# Fitting a minibinder to the thioredoxin-like protein YusE

The surface in question is a mostly helical patch on YusE, a thioredoxin-like protein from Sporolactobacillaceae, where leucines, a valine, an alanine and a tyrosine lie among polar side chains. The binder is an 86-residue minibinder. All structures here are models, so every effect on binding is a prediction and not a measurement.

Target sequence: MKDLSVEAYETMSEDGVVGLFFKTPFCGTCQLAEQLLNLTFQALDGKGTPTYMCRAGEWEEYLSEWRIESVPCLIFVKDGQVLEKLYAFESVTKLYQLYQHYQ

Starting binder: GPANKEELKRRVLQFVDDYADDDDPDDDDVEKAVELAEQLEEVFKDDGDKRIIFESAEDAKQFLRENGPSGFRMVVKIIRALLKRL

Each mutant is made from the incumbent, the best design so far, and compared with it. All changes are in the binder. The first incumbent is the starting design, which has no reliable placement on the target.

## Mutant 1

How would D28→A + F54→I change the interaction with the target?

It is predicted to strengthen it greatly. The binder now takes a definite position, although neither A28 in its helix 2 nor I54 in its helix 3 keeps in touch with the target. Contacts do not explain the gain, which may come through the binder's own fold. Both changes carry forward.

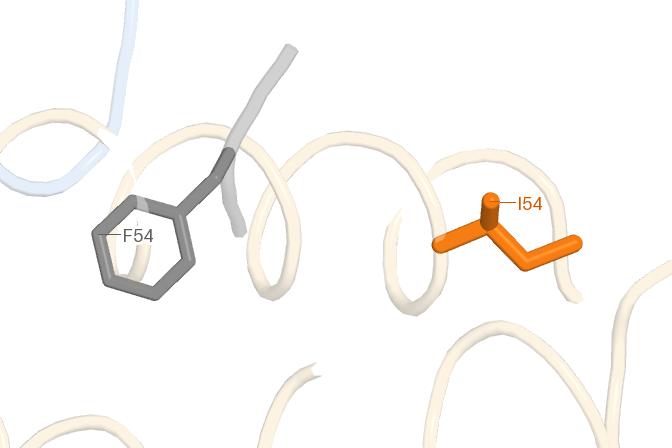
F54→I with the two binders superposed, the old side chain gray and the new one orange; target residues, blue in close-ups, are too distant to appear here. Each close-up shows one of several predicted models, with close polar atoms joined by dashes; the text counts only contacts that most of the models share.

## Mutant 2

Would K77→R + A81→K be a gain or a loss for binding?

A large predicted loss, leaving no dependable pose. In the incumbent's helix 4, K77 rests on target A43 and hydrogen-bonds to target Y96, while A81 fits against target Q42 and A43. A long, charged lysine may not fit where alanine did, though either change could contribute. The incumbent stays.

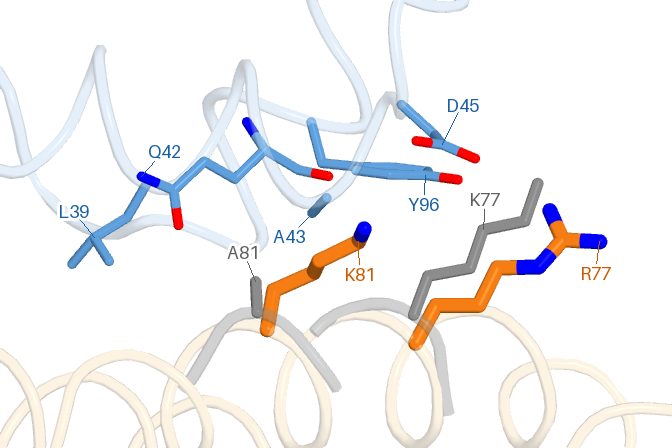
A81→K and K77→R beside target L39, Q42, A43, D45 and Y96.

## Mutant 3

Gain, loss or no change from I52→L + S56→Q?

Gain, as modeled. On binder helix 3, I52 meets target Q35, L36 and L39, whereas L52 trades L39 for L32. Binder S56 only grazes the target, but Q56 lies against target L36 and V92 and hydrogen-bonds to the V92 backbone. Glutamine's longer reach and leucine's different branching plausibly improve the fit, even though binder D59 loses its contact with target S91 and its bonds to the backbone of target V92 and T93. This becomes the incumbent.

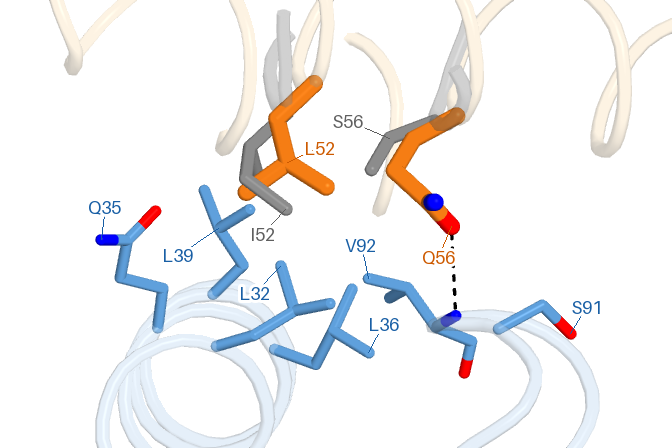
I52→L and S56→Q among target L32, Q35, L36, L39, S91 and V92.

## Mutant 4

In which direction does binding move with I78→F + R85→Q?

Sharply downward, by prediction. On binder helix 4, I78 touches target V92 and T93, but F78 keeps only V92. Binder Q85 meets target L39 as the arginine did, and binder D59 regains target S91. A poorly fitting ring at 78 is a plausible cause. Neither change is kept.

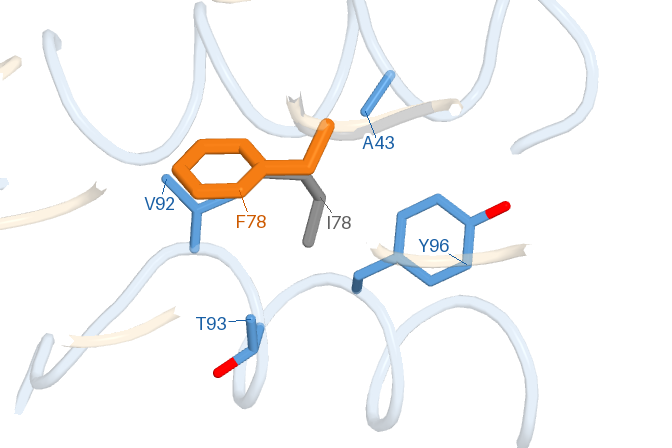
I78→F near target A43, V92, T93 and Y96.

## Mutant 5

Would A20→Q + D29→T + F63→Y + K77→R hurt the binder's grip on the target?

No, it is expected to improve it. On binder helix 3, F63 lies against target T93 and Q97; Y63 keeps Q97 and adds a hydrogen bond to it, as tyrosine's hydroxyl allows. Binder M74 also gains target Q97, and binder I78 gains target Y96. These additions may outweigh binder R77 leaving target A43 and sitting near the like charge of target K47. Binder positions 20, in a loop, and 29, in helix 2, make no lasting contact.

All four changes carry forward. Since R77 is tolerated here, A81→K looks the likelier culprit in mutant 2.

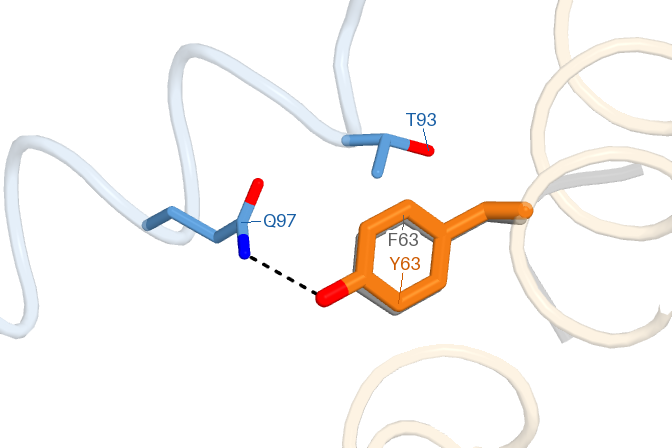
F63→Y with target T93 and Q97.

## Mutant 6

How would D22→N + E58→D change the interaction?

It likely wouldn't, according to the model. Binder positions 22, in a loop, and 58, in helix 3, hold no steady contact before or after. Elsewhere, binder R77 picks up target A43 while binder I78 lets go of target Y96, perhaps an even trade. The incumbent stays.

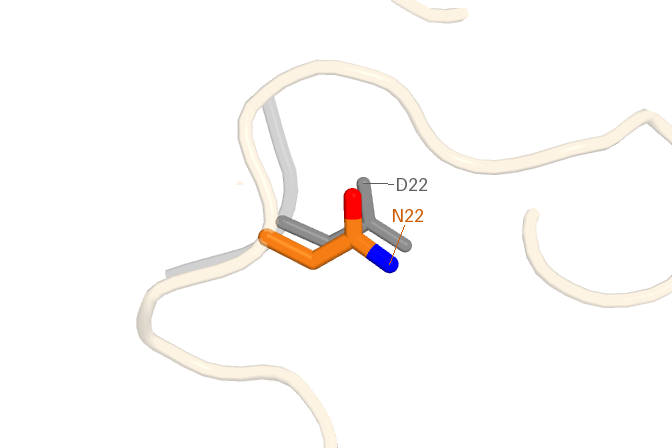
D22→N, with no target residue near enough to draw.

## Mutant 7

Would I53→L + A60→Y + I78→V + K84→T be a gain or a loss?

A heavy computed loss, and the binder can no longer be placed reliably. In the incumbent, I53 touches target L39, A60 brushes target T93, I78 spans target V92, T93 and Y96, and K84 has no regular partner. Tyrosine may crowd position 60, or valine may underfill 78, but their effects cannot be separated. None is kept.

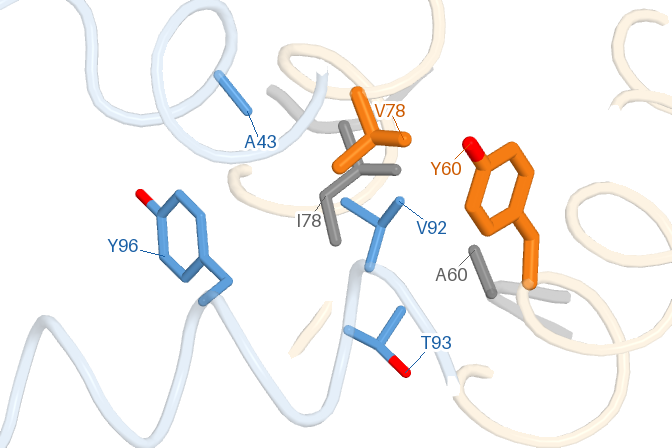
I78→V and A60→Y near target A43, V92, T93 and Y96.

## Mutant 8

Gain, loss or no change from D59→I + I78→F?

Loss, predicted to be large, with no settled pose. Isoleucine's side chain cannot replace the hydrogen bond from binder D59 to target T93. Phenylalanine again replaces binder I78, which fits against target V92, T93 and Y96, adding to the suspicion that a ring suits this spot badly. The incumbent stays.

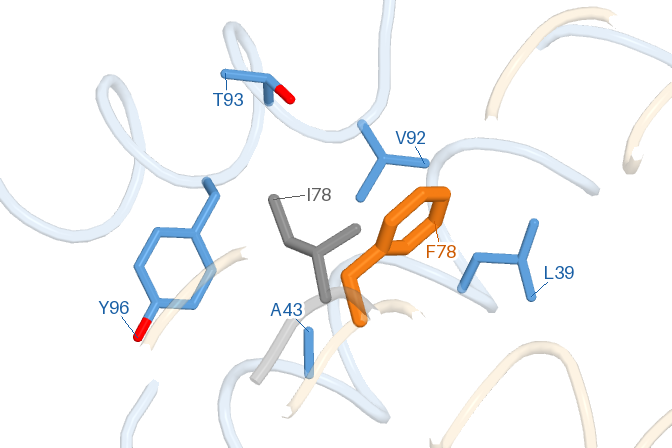
I78→F with target L39, A43, V92, T93 and Y96.

## Mutant 9

Which way does binding go with K84→L + R85→L?

Downward: predicted binding deteriorates. On binder helix 4, K84 has no steady partner and L84 only skims target Q42. Binder L85 touches target L39 as R85 did, but binder I53 loses its hold on that residue. Arginine's long hydrocarbon stem may already supply the packing needed here. Both changes are dropped.

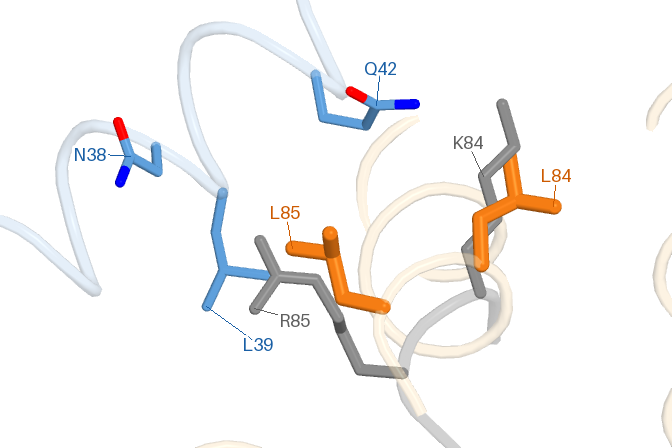
R85→L and K84→L beside target N38, L39 and Q42.

## Mutant 10

Would L52→Q + A81→Q hurt the binder's grip?

Yes, modeled binding weakens greatly. Binder L52 sits against target L32 and Q35, while Q52 makes only glancing contact with these and target L36. Binder Q81 still meets target Q42 and A43, but binder I53 loses target L39. A polar amide probably suits the target's leucines poorly, and extra length at 81 may push the helices apart. The incumbent stays.

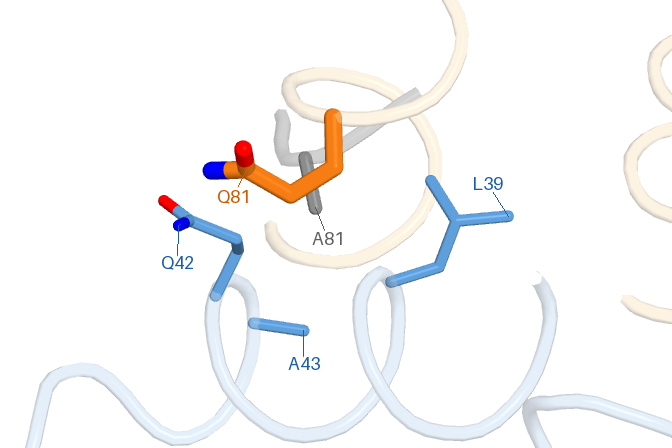
A81→Q with target L39, Q42 and A43.

## Mutant 11

How would A81→F + K84→R change the interaction?

It is predicted to weaken it severely, leaving no trustworthy pose. Binder K84 has no steady target contact, and arginine preserves its charge. Suspicion therefore falls on binder position 81, where a bulky ring replaces a methyl group nestled against target Q42 and A43. Neither change is kept.

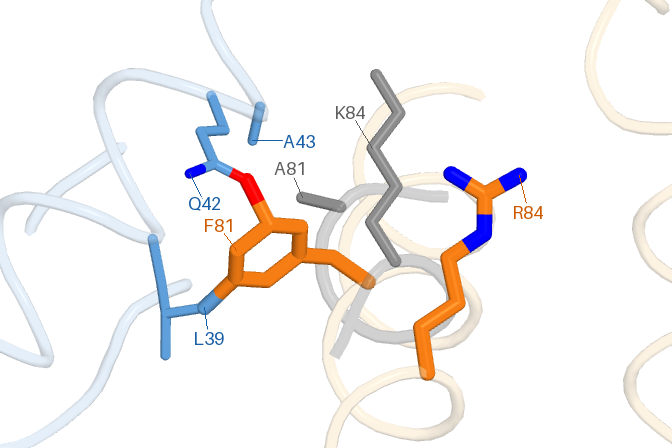
A81→F and K84→R near target L39, Q42 and A43.

## Mutant 12

Would L52→F + D59→E + R77→E + A81→Y be a gain or a loss?

A large loss in the model, and the binder shifts position. Its residue 52 moves from target L32 and Q35 to L36, and its residue 81 from target Q42 and A43 to L39. Binder E59 still touches target T93, but its hydrogen bond goes to target S91 instead. Binder E77 meets target Q42, and the like-charge pairing with target K47 is gone.

Binder R73 gains contact with target A43 and a salt bridge to target D45. However, binder I53 loses target L39, and target Q97 loses both its bond to binder Y63 and its contact with binder M74. The new rings may force a poorer seating that better charge pairing cannot offset. The incumbent stays.

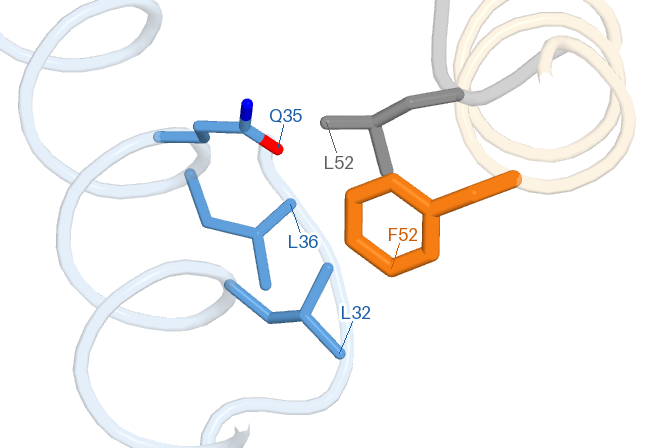
L52→F beside target L32, Q35 and L36.

## Mutant 13

Gain, loss or no change from Q56→W + R77→M?

Loss, computed to be steep. Binder W56 keeps none of Q56's contacts with target L36 and V92, including the backbone hydrogen bond. Nearby, binder L52 loses target L32 and Q35, and binder I53 loses target L39, as if tryptophan lifts this part of helix 3 away. Binder M77 settles on target A43 and D45, but binder R73 takes over R77's unfavorable closeness to target K47. Both changes are dropped.

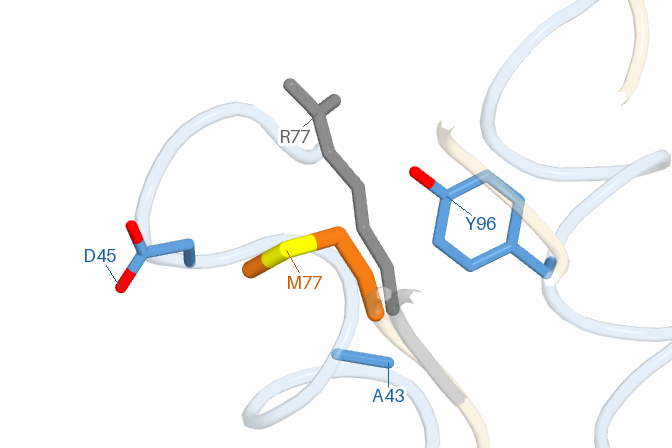
R77→M with target A43, D45 and Y96.

## Mutant 14

In which direction does Y63→D + I78→R move binding?

Far downward, by prediction, with no reliable placement. Aspartate is probably too short to reproduce binder Y63's bond and packing with target Q97. Arginine brings a charge to where binder I78 covers target V92, T93 and Y96, and burying a charge is usually costly. The incumbent stays.

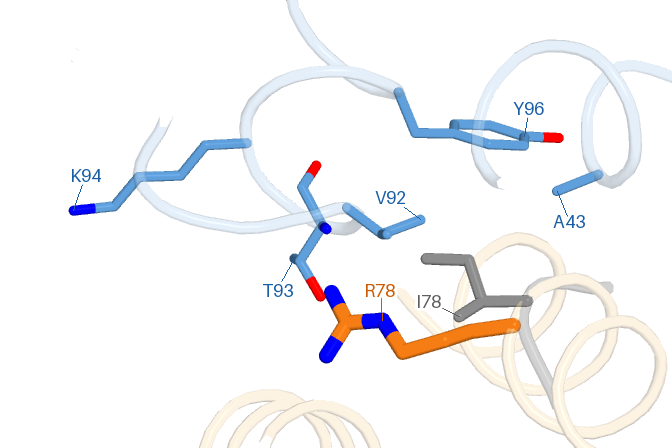
I78→R, overlaid on the incumbent's pose, with target A43, V92, T93, K94 and Y96.

## Mutant 15

Would Q56→I + D59→I hurt the binder's grip?

Yes, expected binding is much weaker, and no clear pose emerges. Binder Q56 hydrogen-bonds to the backbone of target V92, and binder D59 to target T93. Isoleucine side chains can make neither bond, which suggests that these polar links help position helix 3. Neither change is kept.

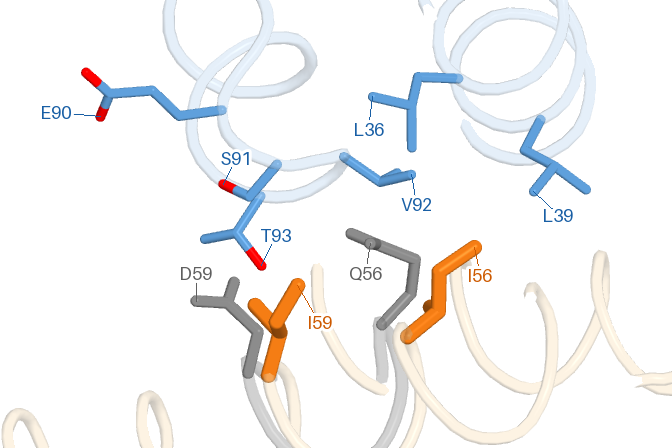
Q56→I and D59→I among target L36, L39, E90, S91, V92 and T93.

## Mutant 16

How would Q56→Y + A60→K + I78→L + L82→F change the interaction?

It would weaken it greatly in the model, which finds no convincing pose. Three binder side chains grow: Q56 against target L36 and V92, A60 beside target T93, and L82 on target L39. Leucine also reshapes binder position 78, which faces target V92, T93 and Y96. Crowding is plausible, though no single change can be blamed. The incumbent stays.

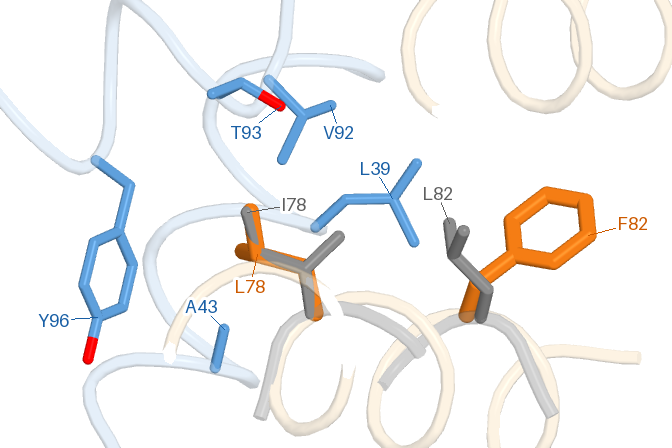
I78→L and L82→F near target L39, A43, V92, T93 and Y96.

## Mutant 17

Would L82→E + K84→N be a gain or a loss?

A major predicted loss, with the binder's placement now uncertain. On its helix 4, L82 lies against target L39, while K84 makes no lasting contact. Putting a carboxylate into a leucine-to-leucine contact seems the likelier cause. Both changes are dropped.

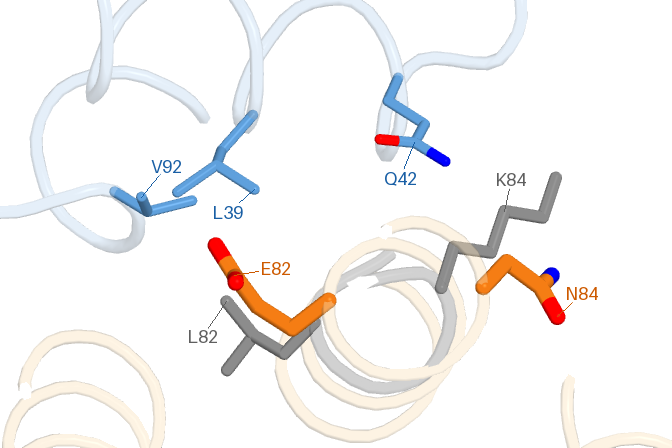
L82→E and K84→N, overlaid on the incumbent's pose, with target L39, Q42 and V92.

## Mutant 18

Gain, loss or no change from Y63→N + R77→L?

Loss, as computed. Binder N63 touches target T93 but lacks tyrosine's bond and packing with target Q97, probably for want of reach. Binder L77 only brushes target A43 and Y96. It removes a positive charge near target K47, but binder R73 then comes close to that lysine. The incumbent stays.

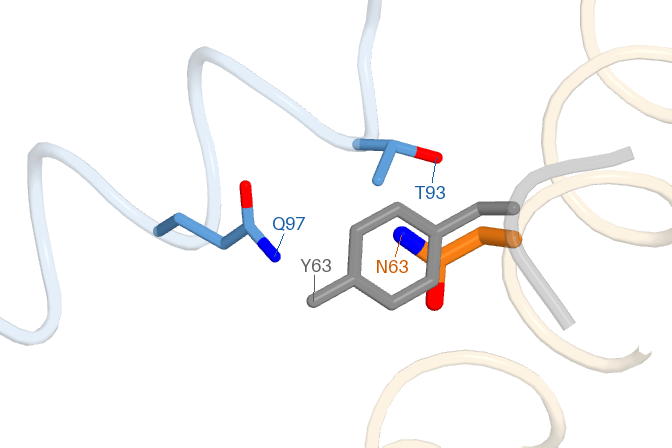
Y63→N with target T93 and Q97.

## Mutant 19

Which way does binding go with R77→L + R85→I?

Downward: modeled binding deteriorates. Binder L77 rests on target A43, and binder R73 again replaces R77 near target K47. Binder I85 keeps the arginine's contact with target L39, yet binder I53 loses that residue and binder I78 loses target Y96. These indirect losses may explain the decline. Neither change is kept.

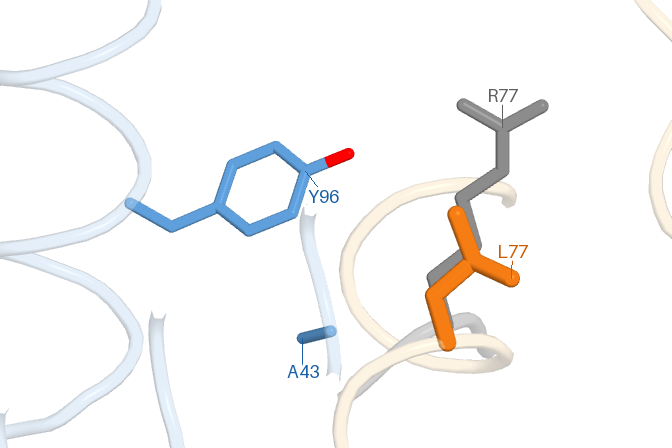
R77→L beside target A43 and Y96.

## Which design comes out best?

Mutant 5 does, with a confidently modeled interface and far better predicted binding than the start. It carries D28→A + F54→I from mutant 1, I52→L + S56→Q from mutant 3, and its own A20→Q + D29→T + F63→Y + K77→R.

Final binder: GPANKEELKRRVLQFVDDYQDDDDPDDATVEKAVELAEQLEEVFKDDGDKRLIIEQAEDAKQYLRENGPSGFRMVVRIIRALLKRL

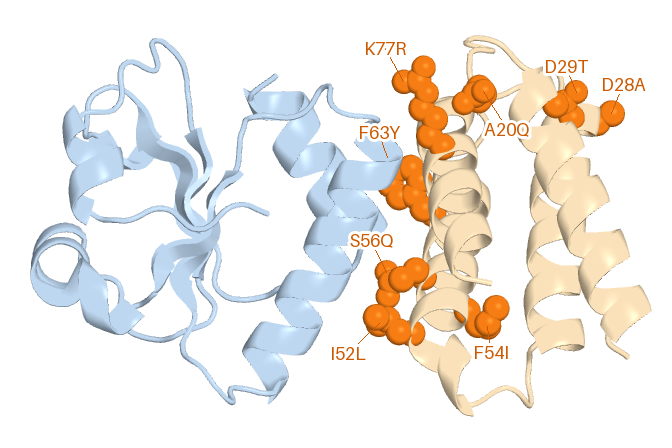
The whole final complex, with the target pale blue, the binder pale orange and side chains that differ from the start as orange spheres.

## What does this target want from a binder?

The predictions favor two helices that combine closely fitted nonpolar side chains with a few hydrogen bonds. Every mutant combines changes, so the preferences at single positions are inferences.

On binder helix 3, they favor leucine at 52 against target L32 and Q35, and isoleucine at 53 against target L39. Polar groups with suitable reach follow: glutamine at 56 for the backbone of target V92, aspartate at 59 for target T93, and tyrosine at 63 for target Q97.

On binder helix 4, they favor methionine at 74 and isoleucine at 78, which together cover target V92, T93, Y96 and Q97. A small alanine at 81 fits against target Q42 and A43, while leucine at 82 and arginine at 85 meet target L39. Arginine at 77 is tolerated despite nearby target K47. Binder positions without steady contacts can matter too, as the pair at 28 and 54 shows.

The predictions argue against enlarging binder positions 60 or 81, reshaping 78, putting charge at 78 or 82, and trading the hydrogen-bonding residues at 56 and 59 for hydrophobic bulk. They also disfavor short polar residues at 63 and nonpolar replacements for the arginines at 77 and 85. On this surface, fit appears to count for more than added size or hydrophobicity.